# An antibody Fv against a cytoplasmic protein from Bacillota

Target sequence: MLAKFKDLREQKKAYKECVKRSKALPNDYREVYNIASRYMLNFSTNDSSVINLFPEMLDMFEMGAAEGRDVLEIVGNDVMAFCDGLLEDVSAQTWTGKMRAKMNESIHKKLGR

Starting Fv, numbered sequentially along each chain: VH: QVQLQQSGAELVRPGASVTLSCKASGYFFSLLSIHWVKQTPVHGLEWIGTIFPRSGDAAYNQKFKGKAILTAGKSSSTAYMELRSLTSEDSAVYYCTGRFGPFYYWGQGTLVTVSA VL: DVVMTQTPLSLPVSLGDQASISCRSSQSLLLSNGLNSLHWYLQKPGQSPNLLIYKASNRISGVPDRFSGSGSGTDFTLKISRVEAEDLGVYFCSQSLNGMMTFGGGTKLEIK

Backbone model:
Amino acid sequence: MLAKFKDLREQKKAYKECVKRSKALPNDYREVYNIASRYMLNFSTNDSSVINLFPEMLDMFEMGAAEGRDVLEIVGNDVMAFCDGLLEDVSAQTWTGKMRAKMNESIHKKLGR
Amino acid sequence: QVQLQQSGAELVRPGASVTLSCKASGYFFSLLSIHWVKQTPVHGLEWIGTIFPRSGDAAYNQKFKGKAILTAGKSSSTAYMELRSLTSEDSAVYYCTGRFGPFYYWGQGTLVTVSA
Amino acid sequence: DVVMTQTPLSLPVSLGDQASISCRSSQSLLLSNGLNSLHWYLQKPGQSPNLLIYKASNRISGVPDRFSGSGSGTDFTLKISRVEAEDLGVYFCSQSLNGMMTFGGGTKLEIK
């Protein structure tokens, strides 16, 4: 099971906080965030790790906005390439964790522990 | 934009250890994946491993397991590589390189010289 | 893991020539989104490697259009339509599948 009831409730709360934070962004940042998050959620059906990117994206956008920087300076002119890169990193991190778990299981199986 | 600033050149003795650092610009660090790369004339560019600061997880090239240890300090926005049990074969330029979405950034390189 | 084989190792040219560099991977680099996790770098003397081509065929901003990348799966090519002096150096292909970063052996582009 991907999540217990308690974990699912925590995910919903974290997502609601992200929505609230996004609404406080300057208009250009908010538009980019909304497009990026909607795009990336299309890939979240099998892995909640995508939603965990949103607080970190918001941290970055909030700081960039506070510094008066243009949002496209931060994400680049190809917003979908930015999103694809983040999705690749999440996938790579998840794959690394699964690989380590498989190796530990193999060791424990061989040792009978 | 992300900039990666590496620590200065190291002159070290065989058998010692050294820790190299790679400081990223501020608030992007937890979204980076940071790779360490060794360069020598003989072997070219060799990937050592990758640290994911977000989780602290690291992946290693099998050749460098036991040689290199990758860590990250989120509060300092700095990735670290410890090189252990140095030999003359560890003399090289070491790069950190980071990925942030489609952007790839390279540090300036750190020369490590292992000499008796 | 993934082995990257790059040819030729040395590519002597005259200025204005076309240059072609081949990169082959031991595994498919094709991602589920149709992009390939294959990148091209140029390292000029005394410098860090600089990214030229992202995801097999996408030029990085500021890279001249005389550079083109092509290929998919396991076979990839970098072409330079008219070599200029600023293009000289060592070219590397690299893969980034599963958070790894494996390099080809490099191709030195140099004057005949």

Every structure and every effect on binding described here is a computer prediction, not a measurement.

## The heavy-chain loops

Problem: Heavy-chain S55, in CDR-H2, hydrogen bonds to target Q93. What does S55Y do?

Solution: The substitution is predicted to be deleterious, so the starting design remains the reference. The mutant cannot be placed reliably on the target. A bulky ring probably fits poorly where serine makes a short polar contact.

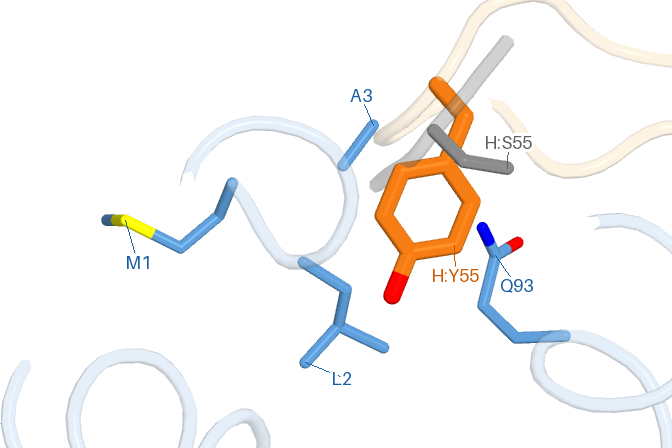
Heavy-chain S55Y near target Q93, with the old side chain gray, the new one orange and target residues blue. The close-ups each come from a single predicted structure, whose polar contacts are dashed; a bond that most other predictions lack is treated as absent in the text.

Problem: Heavy-chain G101, in CDR-H3, grazes target F82, G85 and L86. How does G101D fare?

Solution: Computed binding goes down, and no dependable pose emerges. Aspartate likely brings unwelcome bulk and charge to a close, nonpolar surface.

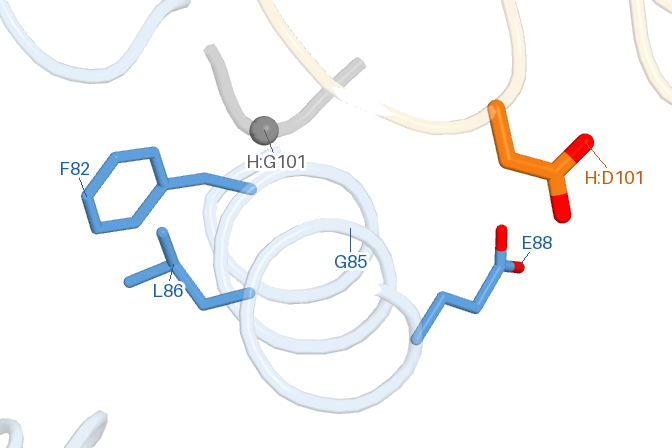
Heavy-chain G101D overlaid on the reference pose, near target F82, G85 and L86.

Problem: In CDR-H1, heavy-chain L31 rests against target E56, while S33 brushes target D89. What follows from L31F with S33A?

Solution: The pair is predicted to be neutral and is not kept. The mutant's placement is uncertain, so contacts cannot show what the larger ring or the missing hydroxyl does.

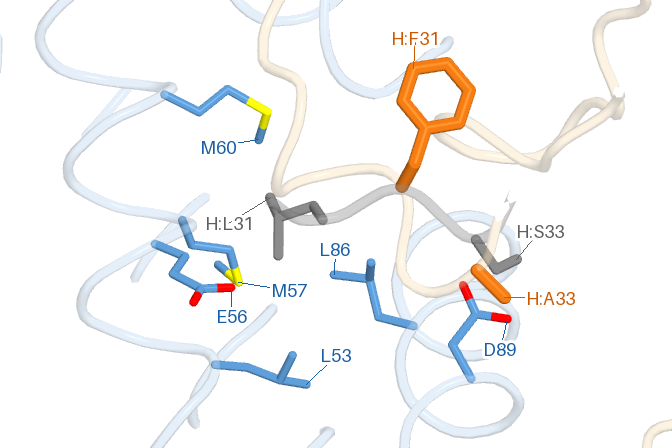
Heavy-chain L31F and S33A overlaid on the reference pose, near target E56, M57 and D89.

Problem: Heavy-chain L32, also in CDR-H1, has no consistent contact with the target. Does L32M matter?

Solution: Computed binding goes up sharply, and this mutant becomes the reference. M32 makes no lasting contact either, but heavy-chain L31 now packs against target M57 and L86, and heavy-chain F52 against target D89. The salt bridge from heavy-chain D57 to target R100 drops out. Flexible methionine may act indirectly, letting the loop settle onto a hydrophobic patch.

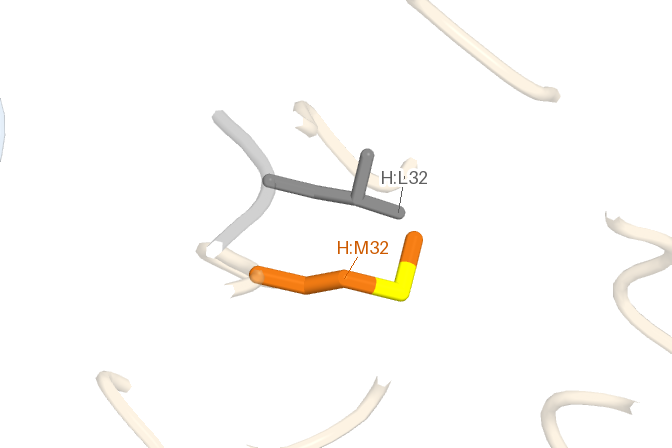
Heavy-chain L32M, with no target residue near enough to draw.

## Aromatic side chains and their surroundings

Problem: Heavy-chain F103, in CDR-H3, lies against target G76, and light-chain N98, in CDR-L3, skims target A92. What happens with F103Y and N98D together?

Solution: The combination is predicted to be beneficial, and both substitutions enter the reference. Y103 holds no steady contact, and D98 still only skims target A92. These contacts do not explain the gain, and neither substitution can be credited alone.

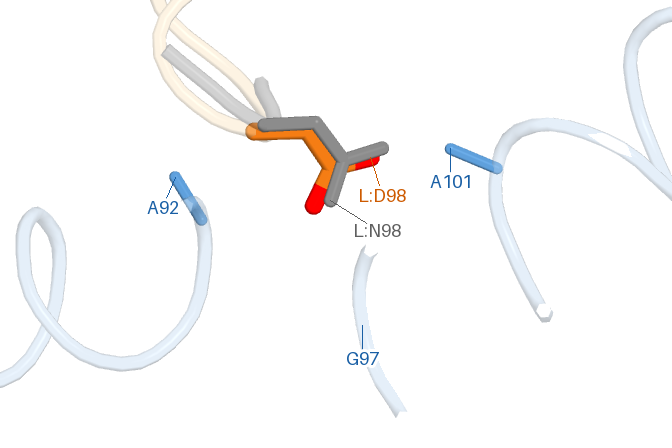
Light-chain N98D near target A92, G97 and A101.

Problem: Heavy-chain F52, in CDR-H2, packs against target D89 and Q93. What is the effect of F52N?

Solution: Computed binding goes down. The Fv adopts a different pose, with N52 hydrogen bonding to target E56. A small amide probably cannot replace the broad face that the ring lays against the helix.

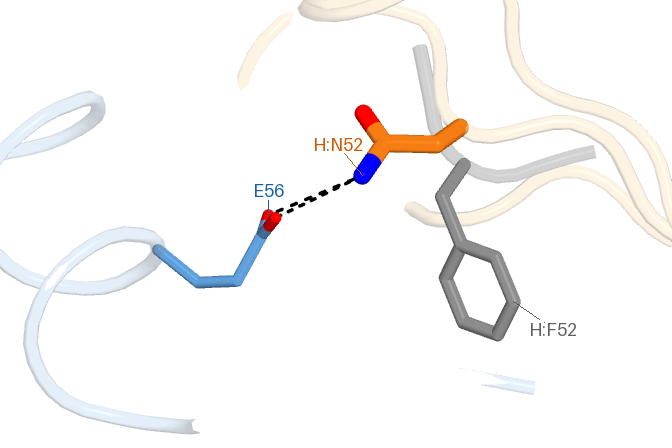
Heavy-chain F52N near target E56, with the reference overlaid on the mutant's pose.

Problem: Heavy-chain Y27, in CDR-H1, covers target M60, M63, G64 and E67 and hydrogen bonds to target E67 and R69. Heavy-chain R99, in CDR-H3, lies along target E88 and forms salt bridges with it and target D89. How does Y27R with R99E turn out?

Solution: This mutant is predicted to be strongly deleterious and has no reliable pose. Arginine likely loses the ring's fit over the methionines, while glutamate would face two like charges. Their separate costs are unknown.

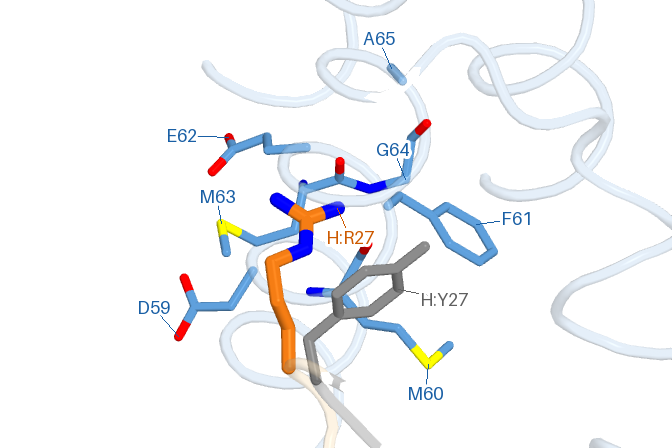
Heavy-chain Y27R overlaid on the reference pose, near target M60, M63 and G64.

Problem: Heavy-chain Y104, in CDR-H3, makes no regular target contact, and light-chain L35, in CDR-L1, just reaches target D84. What comes of Y104F with L35K?

Solution: Computed binding goes up, and the reference takes on both substitutions. Neither new residue touches the target consistently. Heavy-chain F52 gains packing against target A92, while heavy-chain D57 loses a salt bridge with target K98. Lysine may suit the acidic surroundings of target D84, but it forms no steady salt bridge and is not tested alone.

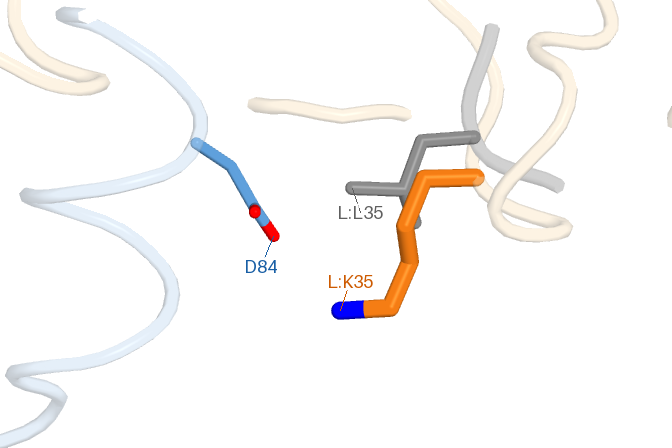
Light-chain L35K near target D84.

Problem: Heavy-chain F52 now spans target D89, A92 and Q93, and light-chain D98 lightly touches target A92. What do F52L and D98F do together?

Solution: They are predicted to be deleterious. L52 packs only against target Q93, although light-chain F98 reaches target W95 and heavy-chain D57 gains a hydrogen bond to target Q93. As with F52N, losing the ring's coverage is a plausible cause, though D98F may contribute.

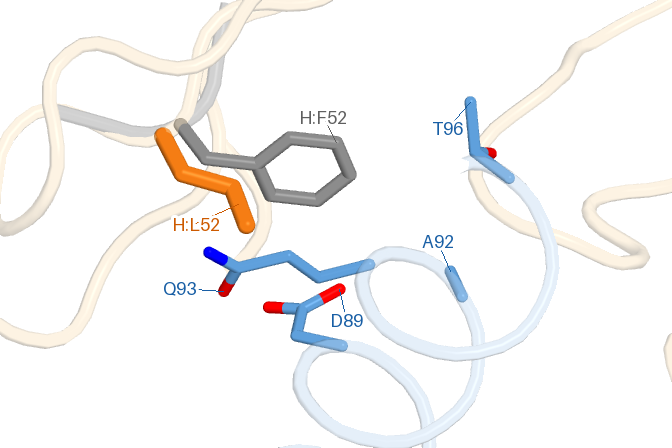
Heavy-chain F52L near target D89, A92 and Q93.

Problem: Heavy-chain F100, in CDR-H3, sits against target M60 and F82, while heavy-chain Y103 grazes target V75 and G76. How does F100H with Y103N compare?

Solution: Computed binding goes down steeply. H100 keeps both packing partners and hydrogen bonds to the backbone of target I74, whereas N103 has no stable contact. Heavy-chain R99 shifts its packing from target E88 to G85. Despite new contacts elsewhere, a polar ring may be costly in this greasy site, as may the loss of tyrosine.

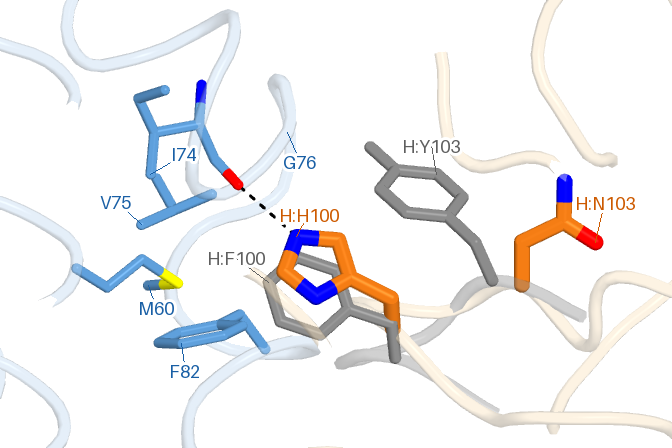
Heavy-chain F100H and Y103N near target M60, I74, V75 and F82.

## CDR-H3 and the surrounding loops and framework

Problem: Heavy-chain G101 lies just within reach of target A81, F82, G85 and L86. What does G101R do?

Solution: The substitution is predicted to be strongly deleterious, and the Fv's position becomes uncertain. With both charges faring poorly here, limited room and a nonpolar surface are the likely reasons.

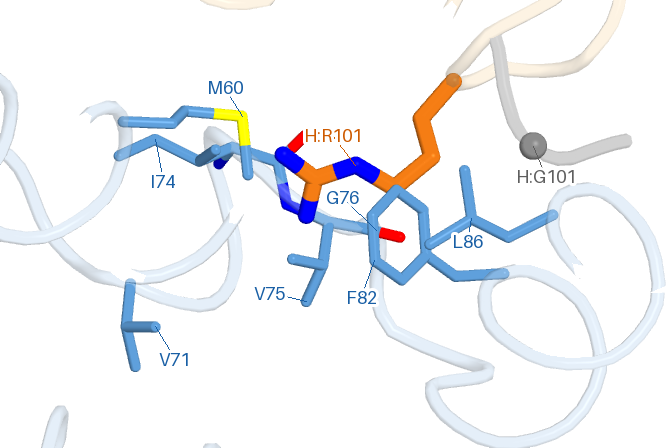
Heavy-chain G101R overlaid on the reference pose, near target V75, F82 and L86.

Problem: In the reference, heavy-chain S33 hydrogen bonds to target D89, and G101 skims the same four target residues. What about S33V with G101Y?

Solution: Computed binding goes down by a wide margin. V33 touches target D89 without the hydrogen bond. Y101 packs against target G76, D78, A81 and F82 and hydrogen bonds to the backbone of target N77 and D78. Yet heavy-chain F52, R99 and P102 lose packing against target D89, E88 and A81, respectively. The ring may wedge its neighbors away, though the lost serine hydroxyl could also matter.

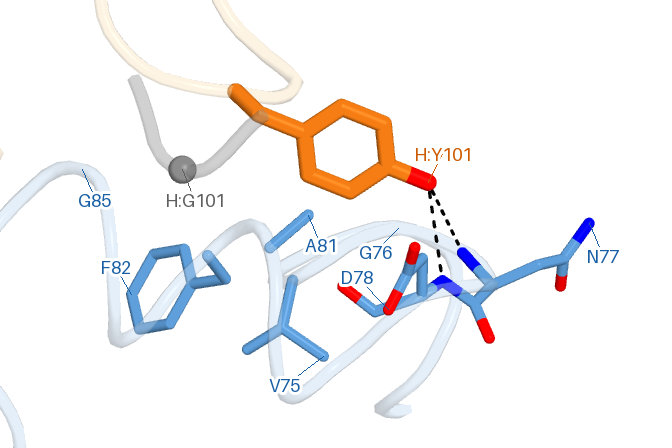
Heavy-chain G101Y near target G76, N77, D78, A81 and F82.

Problem: Heavy-chain F28, in CDR-H1, contacts target M60 and I74, and heavy-chain D57, in CDR-H2, pairs with target R100 in the current reference. What results from F28L with D57N?

Solution: The pair is predicted to be highly deleterious. L28 retains only target M60, and N57 merely brushes target Q93, although light-chain Y54 gains contacts with target D78 and A81. Reduced hydrophobic reach and the lost charge could each be responsible.

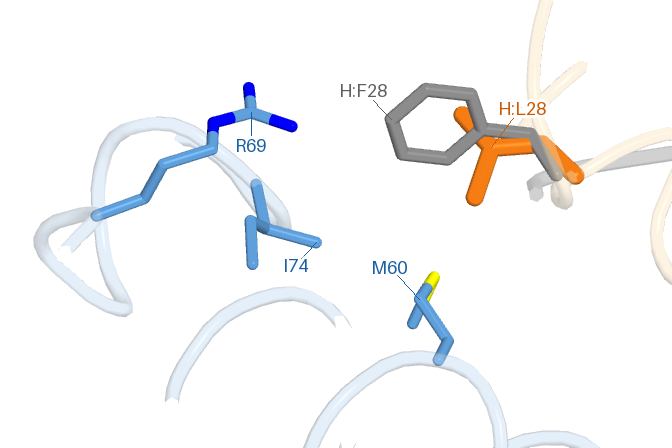
Heavy-chain F28L near target M60, R69 and I74.

Problem: Heavy-chain F100 packs against target M60 and F82, with Y103 at the fringe of target V75 and G76. What if F100H is paired with Y103G?

Solution: Computed binding goes down. H100 again keeps its packing and bonds to the target I74 backbone, while G103 makes no steady contact. Heavy-chain R99 again trades packing on target E88 for G85, and heavy-chain F52 leaves target A92. The drop is smaller than with Y103N, so position 103 seems to matter, and histidine's own share remains unresolved.

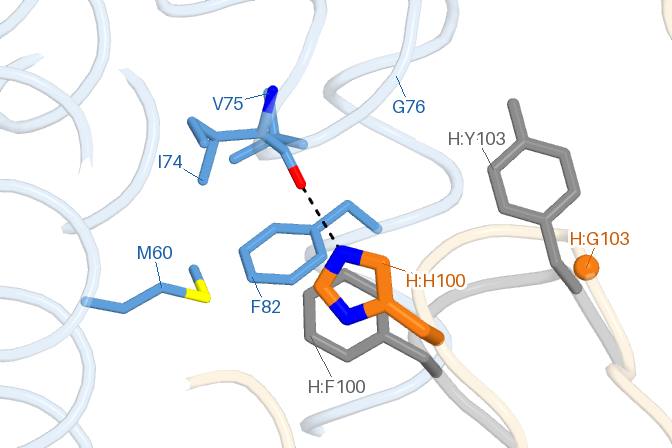
Heavy-chain F100H and Y103G near target M60, I74, G76 and F82.

Problem: Light-chain Y54, a framework residue, makes glancing contact with target D78. What does Y54S change?

Solution: It is predicted to be deleterious. S54 has no lasting contact, and the pose shifts. Light-chain D98 gains hydrogen bonds to target S91 and T94, but heavy-chain F52 loses target A92 and Q93, and heavy-chain S55 loses its hydrogen bond to target Q93. The tyrosine may help hold the Fv's orientation.

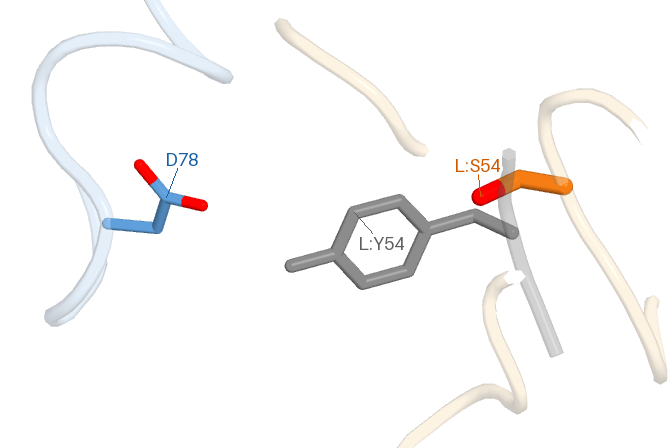
Light-chain Y54S near target D78.

## The whole interface

The best design carries heavy-chain L32M, F103Y and Y104F with light-chain L35K and N98D. Its computed binding is far above that of the start, and its interface is predicted with confidence.

Final sequence: VH: QVQLQQSGAELVRPGASVTLSCKASGYFFSLMSIHWVKQTPVHGLEWIGTIFPRSGDAAYNQKFKGKAILTAGKSSSTAYMELRSLTSEDSAVYYCTGRFGPYFYWGQGTLVTVSA VL: DVVMTQTPLSLPVSLGDQASISCRSSQSLLLSNGKNSLHWYLQKPGQSPNLLIYKASNRISGVPDRFSGSGSGTDFTLKISRVEAEDLGVYFCSQSLDGMMTFGGGTKLEIK

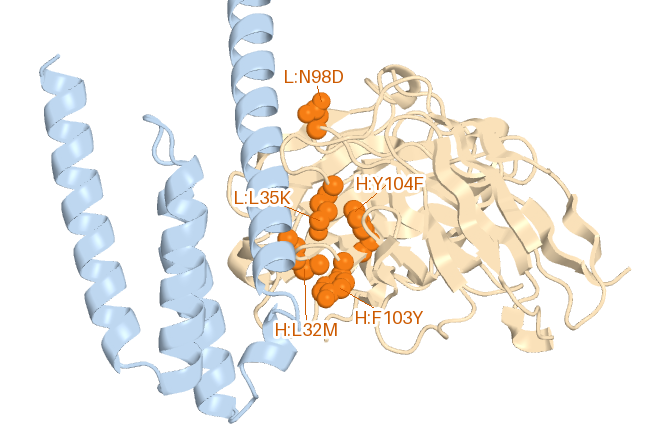
The final complex, with the target pale blue, the binder pale orange and the substituted side chains as orange spheres.

The predictions favor hydrophobic cover around target M60. Aromatic heavy-chain Y27, F28 and F100 and aliphatic L31 all meet it, and between them they reach target M57, M63, I74, F82 and L86. A ring at heavy-chain 52 suits target D89, A92 and Q93.

Around this packing, the modelled interface uses complementary charges: heavy-chain R99 with target E88 and D89, light-chain K55 with target E88, heavy-chain K74 with target E56 and, less consistently, heavy-chain D57 with target R100. Small heavy-chain serines 30, 33 and 55 hydrogen bond to target E56, D89 and Q93, respectively.

The predictions also favor methionine at heavy-chain 32, glycine at heavy-chain 101 and tyrosine at light-chain 54. They argue against bulk at heavy-chain 55 or 101 and, on evidence from paired substitutions, against reversing the charge of heavy-chain R99 or shrinking or polarizing the rings that meet target M60, even where a new hydrogen bond appears.